# Designing a minibinder against a Fic/DOC family protein

The target was a Fic/DOC family protein from Bacillota.

Target sequence: MLFDYIYKVVIPKNMIKDAKFALFSAKRMLPEYIFDISQLENNPITFPEVKTLFDGVSVDGHTINDVQQVLNIMYAWQLVLEAVKTNTFNVTKDMFCRVNARIVGSNTYPASLNPDKFDRELPTILENKNEIEQAIHLFLWATQNKFYQGGNKRTARLIGSGILLKAGYGVFNISAKDINEFNTLMADFYENNQADSIIRFLAEKCIVYIEK

Starting binder: GAERRLRRAVAEARRRLREAVRRRTESYGGDTSDAAIARLRGELERVAERLVEEVAREFGLSPAQVERLRELIAFQVNIGVVAYQASVLLNSD

The two are predicted to dock like this:
């Protein structure tokens, strides 16, 4: 049992499910998603500065490490979006390692810290046929277990988005405006392994559905 | 003073490198294979080394200032490469 929960994620009725349009929409919103990820990491970069980096222009007033973190997130997103575009995205140890390597800026694939637990428990996540619930459960599981030395939450966010994009629903994104609520609910989840409140929050606020 | 000279040197070197990135990436035709990215990075690193030497002479930089310029310009290469990859991705259908 991965964690304690009763809450069932309900997919909204009449929602659009379109993998090509989800990918198109995510590409257009990519600066916003990268900014939101950086804000949860307490990176001082601003949204206009993220857009400046997309233009290949340096930003002043930040440490090299802070700018590098943003570039790593951009680079990791490129991997996920390309894999979805080419129908090669699957939730596997290899995909986790490749995304994590980009997130932490490693030239080599990082070793999983608990590979036997990863291999034993991942199939339980993947058996869930509700892709929105699957993405949420994967995010919580990977973030809680910390299968890598760093970048676990950022990696889990991107893999979660990959699940939603492949299914055609949209993107998994925790907005900068919701950080305080997210952190409070995650702390409760970590403390007692009870996931209903955080699952409800993620399902209600953190799934960016496509809109035509 | 010396700090103003370094700041002006960094701005000029960044401007020249940004132009070089634009010119080089135009010839790559959207190729973002690992081999293409490695080649592009190598080419830009060579350009960056030349720019550091040229700008350091033009602005009369001390050895310590040259090392600082080199570090900042090397990081600019990384920004340029990642931005090229992002541009190709965002413009693909």
């Amino acid at each position: 049992m991965l964690f304690d929960y009763i809450y069932k994620v309900v997919i909204p009725k009449n929602m659009i499910k379109d993998a090509k349009f989800a990918l198109f929409s995510a590409k257009r919103m990519l600066p916003e998603y990268i900014f939101d990820i950086s804000q949860l990491e307490n990176n001082p970069i601003t949204f206009p500065e993220v857009k400046t980096l997309f233009d290949g222009v340096s930003v002043d007033g930040h440490t090299i490490n802070d700018v590098q973190q943003v570039l790593n997130i951009m680079y990791a997103w490129q991997l996920v979006l390309e894999a979805v575009k080419t129908n090669t995205f699957n939730v596997t140890k290899d995909m986790f390692c490749r995304v994590n390597a980009r997130i932490v800026g490693s030239n080599t694939y990082p070793a999983s810290l608990n590979p036997d637990k990863f291999d034993r428990e991942l199939p339980t996540i993947l058996e869930n046929k509700n892709e929105i619930e699957q993405a949420i459960h994967l995010f919580l599981w990977a973030t809680q277990n910390k299968f890598y030395q760093g970048g676990n939450k950022r990696t889990a966010r991107l893999i979660g988005s990959g699940i939603l994009l492949k299914a055609g629903y949209g993107v998994f994104n925790i907005s900068a405006k919701d950080i305080n609520e997210f952190n409070t609910l995650m702390a409760d989840f970590y403390e007692n392994n009870q996931a209903d409140s955080i699952i409800r929050f993620l399902a209600e606020k953190c799934i960016v559905y496509i809109e035509k | 003073g010396a700090e103003r000279r370094l700041r002006r040197a960094v701005a000029e070197a960044r401007r020249r490198l940004r132009e070089a990135v634009r010119r080089r990436t135009e010839s790559y035709g959207g190729d973002t294979s690992d081999a293409a990215i490695a080649r592009l990075r190598g080419e830009l690193e060579r350009v960056a080394e030349r720019l550091v030497e040229e700008v350091a002479r033009e602005f009369g930089l001390s050895p310590a200032q040259v090392e600082r310029l080199r570090e900042l310009i090397a990081f600019q290469v990384n920004i340029g490469v990642v931005a090229y990859q992002a541009s190709v991705l965002l413009n693909s259908d």

All structures and binding outcomes here were predicted by computation, and none was measured experimentally.

## 1. I to L at position 79

The first candidate swapped I for L on the binder's helix 3, where I79 rested against target L53, G56 and S58. The predicted effect was strongly negative, and the starting design remained the parent. No reliable bound arrangement emerged, leaving no new contacts to inspect. Since the two side chains differ in branching rather than size, the site probably depended on isoleucine's shape.

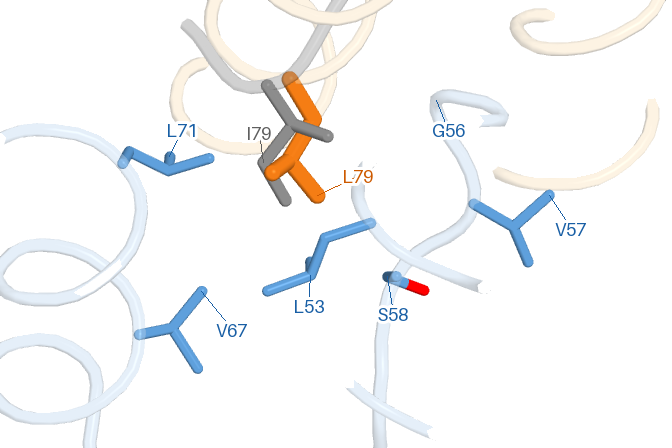
I to L at position 79, with the old side chain gray, the new one orange and target residues, including L53, G56 and S58, blue. Here and below, any dashes link polar atoms that lie close in one sampled model; the text goes by what most predictions agree on, which may be fewer bonds.

## 2. D to E at position 93

The binder's terminal residue, D93, only grazed target K85 before being lengthened to E. This swap was neutral in the prediction and was not kept. E93 brushed target K27 and K85, suggesting that the same charge on a longer arm found no firm partner.

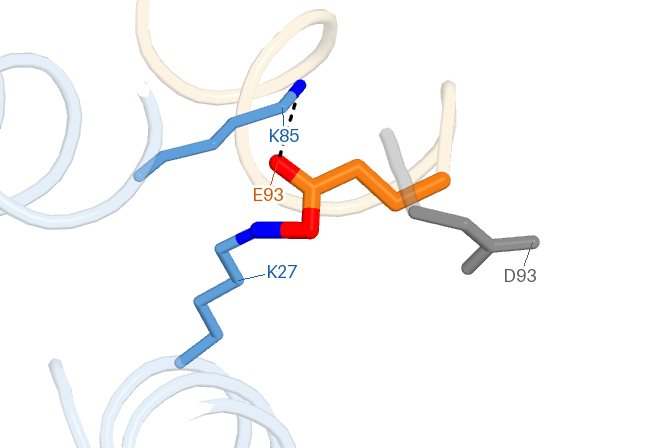
D to E at position 93, near target K27 and K85.

## 3. A to Y at position 86

On helix 3, binder A86 touched target F54, and this candidate put the much larger Y in its place. The predicted effect was positive, making it the new parent.

Y86 kept the contact with target F54 and also reached L30, P31 and M74. Nearby, binder V82 gained target F54, binder L90 traded target F54 for R28, and binder L89 lost target Q78. The larger side chain likely filled a hydrophobic patch that alanine had left mostly empty.

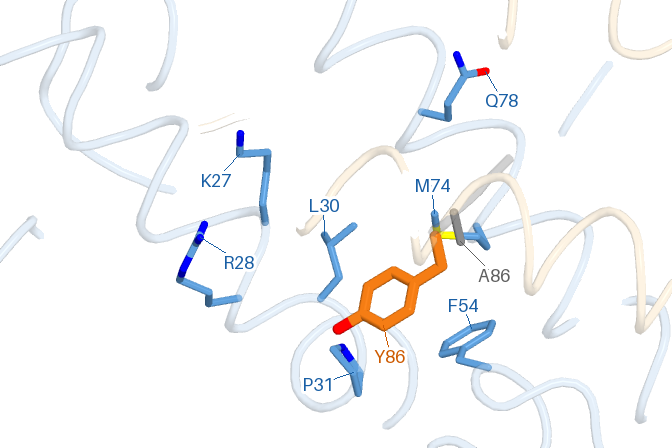
A to Y at position 86, among target L30, P31, F54 and M74.

## 4. V to Y at position 81

Binder V81, also on helix 3, made only glancing contact with target Y75. Replacing it with Y had a large negative predicted effect, so the parent stayed. The new ring did lie against target Y75, and the contacts alone did not explain the loss. Perhaps fitting so much bulk at the interface edge cost more than the contact returned.

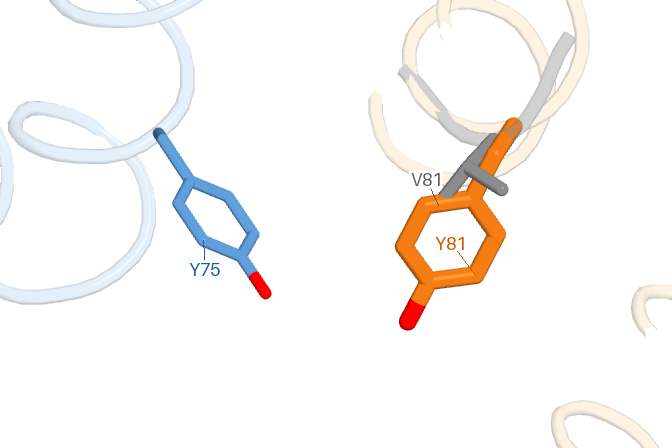
V to Y at position 81, beside target Y75.

## 5. R to I at position 24 and Q to M at position 85

Two binder swaps came together: R24 on helix 1, which had no lasting target contact, became I, and Q85 on helix 3, which leaned on target Y75, became M. Their predicted effect was positive, and both were carried forward.

I24 likewise made no lasting contact, while M85 lay against target Y75 and Q78. A flexible, nonpolar side chain plausibly suited the aromatic surface better than an amide did. Neither swap was tried alone, however, so an indirect contribution from I24 remained possible.

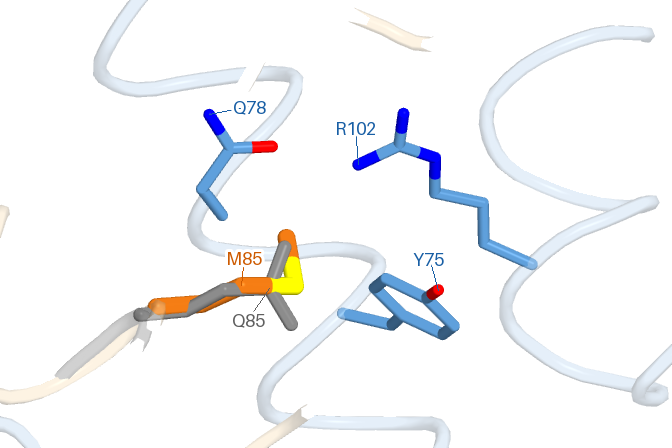
Q to M at position 85, with target Y75, Q78 and R102.

## 6. L to Y at position 6

This candidate placed Y on helix 1 instead of binder L6, which had no consistent contact with the target. Predicted binding was essentially unchanged, and the parent was retained. Y6 also stayed clear of the target, probably explaining the indifference. Elsewhere, binder Q76 lost its hydrogen bond to the target G56 backbone without an evident penalty.

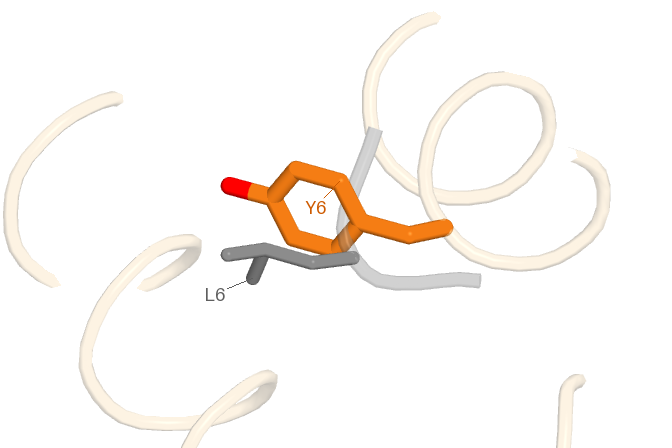
L to Y at position 6, with no target residue near enough to be drawn.

## 7. A to I at position 83

Binder A83 on helix 3 skimmed target L53, F54, D55 and G56. With I there, the predicted effect was sharply negative, and the swap was dropped.

I83 pressed against target F54 and G56. Binder Q76 moved its hydrogen bond from the target G56 backbone to S58, binder Y86 lost target P31, and binder V81 picked up target Y75. A likely reading is that the branched side chain crowded a close approach to the target and shifted how the helix sat.

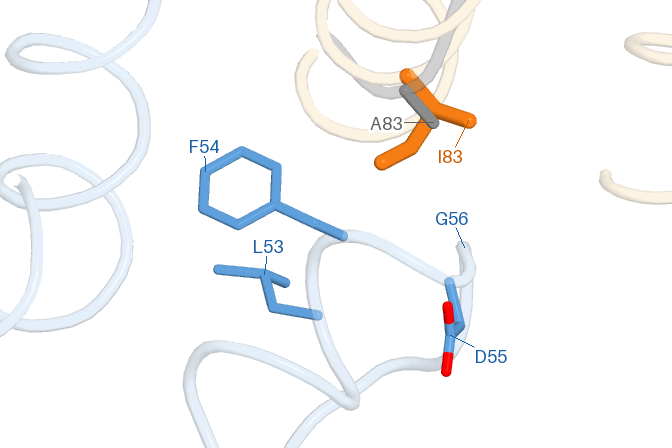
A to I at position 83, facing target L53, F54, D55 and G56.

## 8. V to I at position 82

Here I replaced binder V82, a helix 3 residue nestled against target F54, L71 and M74. The predicted effect came out neutral, leaving V in the parent. I82 held those contacts and added target Y75. This hydrophobic site apparently had room for another carbon but gained little from it.

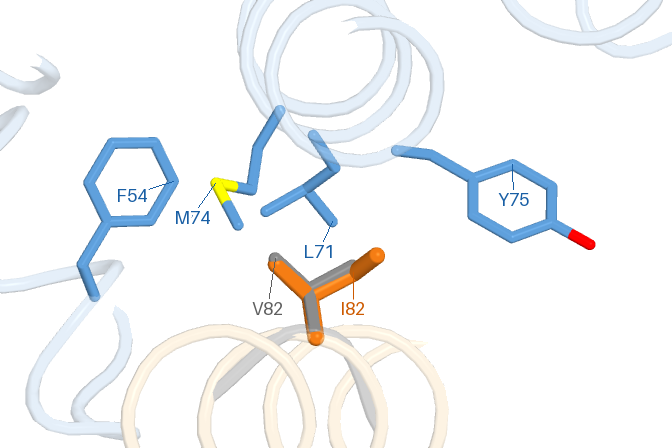
V to I at position 82, among target F54, L71, M74 and Y75.

## 9. Q to R at position 76 and Y to F at position 86

Both swaps fell on helix 3. Binder Q76, hydrogen bonded to the target G56 backbone, became R, while binder Y86, touching target L30, P31, F54 and M74, became F. Together they had a strongly negative predicted effect, and neither was kept.

R76 formed a hydrogen bond to target S58 and a salt bridge with D60, while binder R14 lost its own bond to S58. F86 exchanged target P31 for Q78. Among other shifts, binder F75 and I79 gained target L71, and binder V82 lost target F54. The new arginine may have competed with binder R14 for the same target loop, though this candidate could not separate the two swaps.

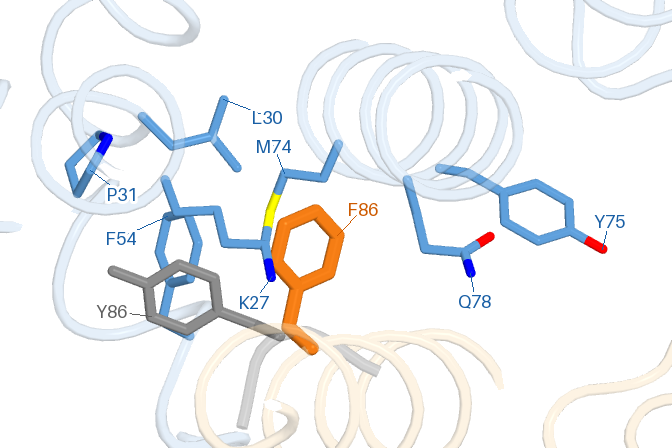
Y to F at position 86, with target L30, P31, F54, M74 and Q78.

## 10. S to Q at position 92

In the binder's tail, S92 hydrogen bonded to target K27 through both backbone and side chain. Swapping it to Q made no real predicted difference, so S stayed. Q92 kept a side-chain bond to target K27, lost the backbone bond and touched target K85, while binder D93 settled against target F24. These gains and losses may simply have cancelled.

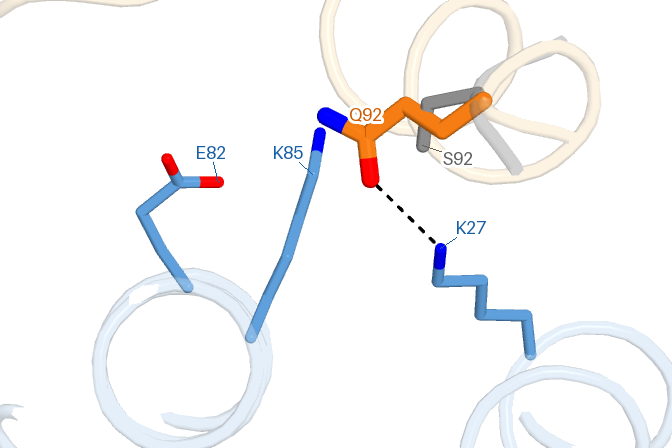
S to Q at position 92, near target K27, E82 and K85.

## 11. G to L at position 80 and M to L at position 85

Leucine replaced two helix 3 residues: binder G80, with no stable target contact, and binder M85, which lay on target Y75 and Q78. The combined predicted effect was neutral, and the parent stood.

L85 kept methionine's partners, and L80 reached target G56. Binder R18 gained a hydrogen bond to the target G56 backbone, but binder R14 lost its packing against target S58 and its salt bridge with D60. Leucine seemed a workable substitute at 85, although opposing effects could have been hidden in the pair.

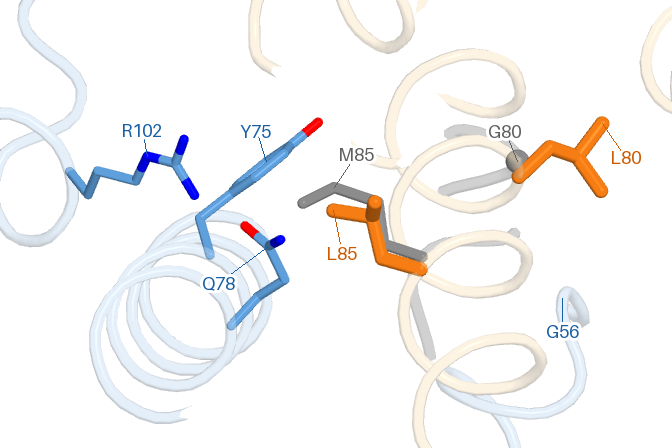
G to L at position 80 and M to L at position 85, with target G56, Y75 and Q78.

## 12. Y to L at position 86

Binder Y86, spread over target L30, P31, F54 and M74, was changed to L. The prediction hardly moved, and Y was retained.

L86 touched target F54, M74 and Q78. Binder F75 and I79 gained target L71, and the backbone of binder L89 bonded to target K27. Meanwhile, binder V82 lost target F54, and binder D34 lost its salt bridge with target R102. Position 86 therefore appeared to need hydrophobic bulk more than a ring or hydroxyl. That also cast suspicion on R76 in candidate 9, without proving it responsible.

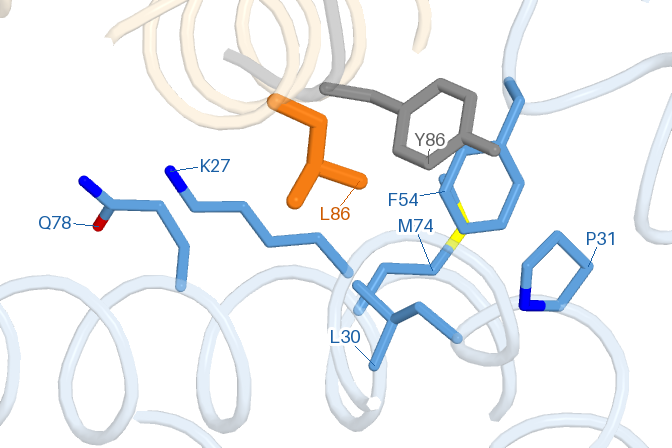
Y to L at position 86, beside target F54, M74 and Q78.

## 13. D to E at position 34 and R to P at position 41

On helix 2, E replaced binder D34, which formed a salt bridge with target R102, and P replaced binder R41, which hydrogen bonded to target Y75. The predicted effect was heavily negative, and both swaps were discarded.

E34 paired with target R98 instead, and P41 had no lasting target contact. Binder V81 gained target Y75, but binder R14 lost its hold on target S58 and D60. Proline lacks the backbone NH that helical hydrogen bonding uses, so distortion of helix 2 was a plausible cause, though the altered salt bridge could also have mattered.

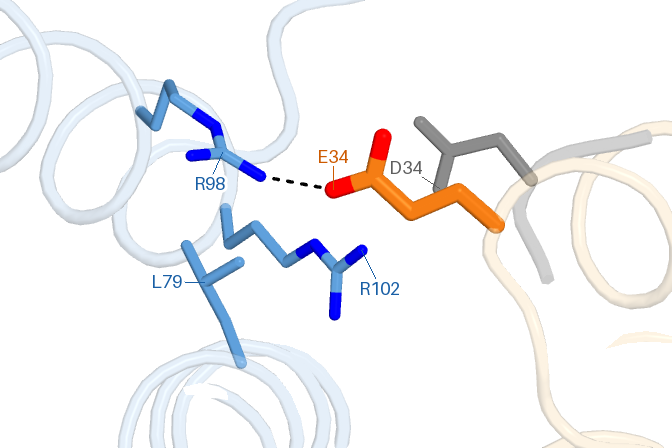
D to E at position 34, with target L79, R98 and R102.

## 14. F to L at position 75

Binder F75 on helix 3 sat against target I64, V67 and Q68 before being trimmed to L. A positive predicted effect made this candidate the parent. L75 kept target I64 and V67 but let go of Q68, and binder I79 gained target L71. The smaller side chain may have fitted this aliphatic patch more comfortably and let the neighbouring turn settle in.

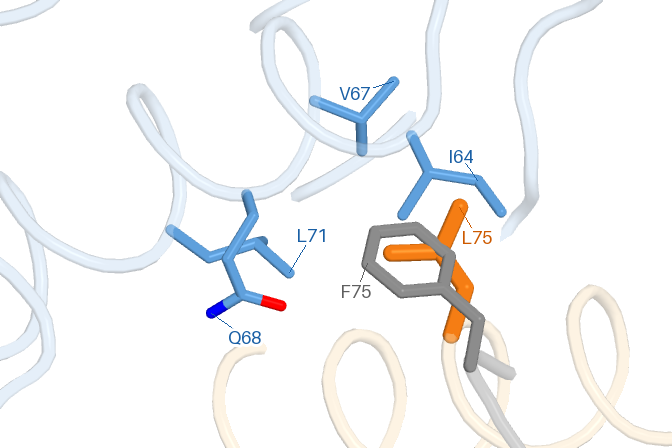
F to L at position 75, against target I64, V67, Q68 and L71.

## 15. Y to A at position 86 and L to F at position 89

In this parent, binder Y86 touched target P31, F54 and M74, while binder L89, a turn further along helix 3, touched target M74, Q78 and L81. Changing them to A and F, respectively, gave a negative predicted effect, and the pair was not adopted.

A86 reached only target F54, and F89 lay against target K27, L81 and E82. Binder L90 gained target K27 and F54, while binder V82 lost target F54 and bonded through its backbone to target Q78. Emptying the patch at 86 was a reasonable explanation given candidate 3, but the part played by F89 was unresolved.

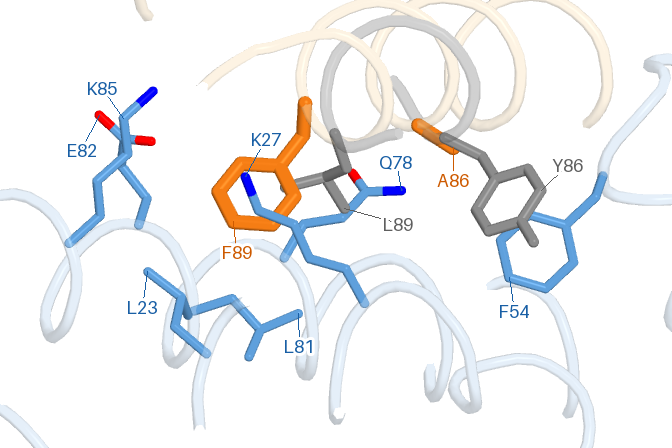
Y to A at position 86 and L to F at position 89, with target K27, F54, Q78, L81 and E82.

## 16. L to V at position 90

Near the end of helix 3, binder L90 made only light contact with target K27 and R28. Shortening it to V was neutral for predicted binding, so the parent was unchanged. V90 grazed the same residues, suggesting that neither side chain contributed much there.

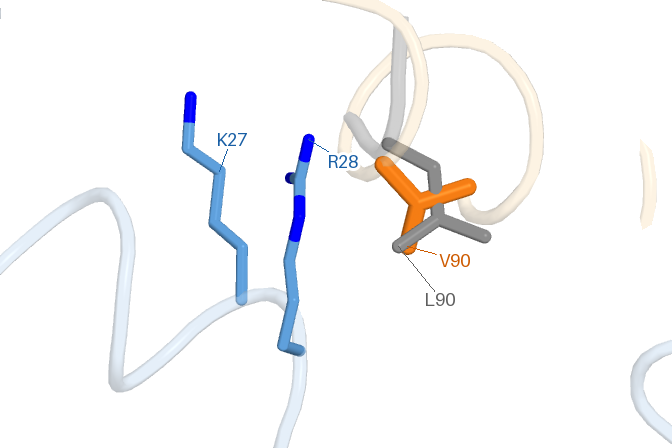
L to V at position 90, near target K27 and R28.

## The best design and what the target favored

Candidate 14 was the best overall. It carried R to I at position 24, F to L at position 75, Q to M at position 85 and A to Y at position 86. Relative to the start, their predicted effect was strongly positive, and the interface was modelled with confidence.

Final binder: GAERRLRRAVAEARRRLREAVRRITESYGGDTSDAAIARLRGELERVAERLVEEVAREFGLSPAQVERLRELIALQVNIGVVAYMYSVLLNSD

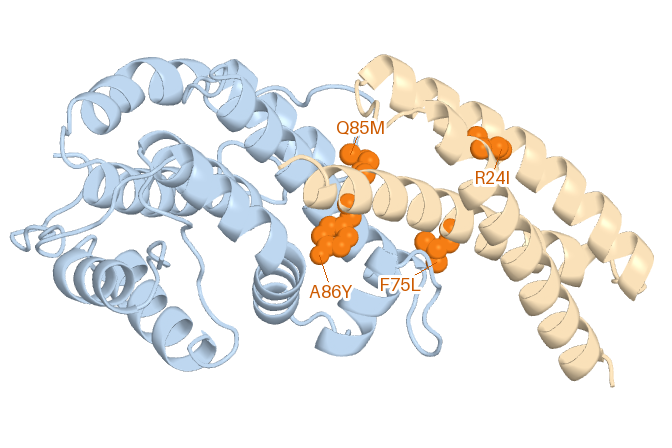
The whole final complex, with the target pale blue, the binder pale orange and side chains that differ from the start as orange spheres.

The predictions favored a closely fitted hydrophobic face on binder helix 3. L did better than F at position 75, against target I64 and V67, and I did far better than L at 79, against target L53, G56, S58 and L71. Either V or I suited 82. Position 86 favored a substantial side chain, Y or L, over target F54 and M74. M at 85, and possibly L, suited target Y75 and Q78, although both appeared only in paired swaps. Binder L89 extended this face to target L81.

Polar contacts bordered it in the final model: binder R14 with target S58 and D60, binder D34 with target R102, binder Q76 with the target G56 backbone, binder N78 with target Q68, and binder S92 with target K27. The swaps tried at binder positions 6, 90, 92 and 93 mattered little.

The predictions argued against L at binder position 79, Y at 81 and I at 83. Less certainly, because they came in pairs, they also disfavored R at 76, P at 41 and a return to A at 86. Added bulk was favored where a hydrophobic patch seemed underfilled, but new contacts alone did not ensure better predicted binding.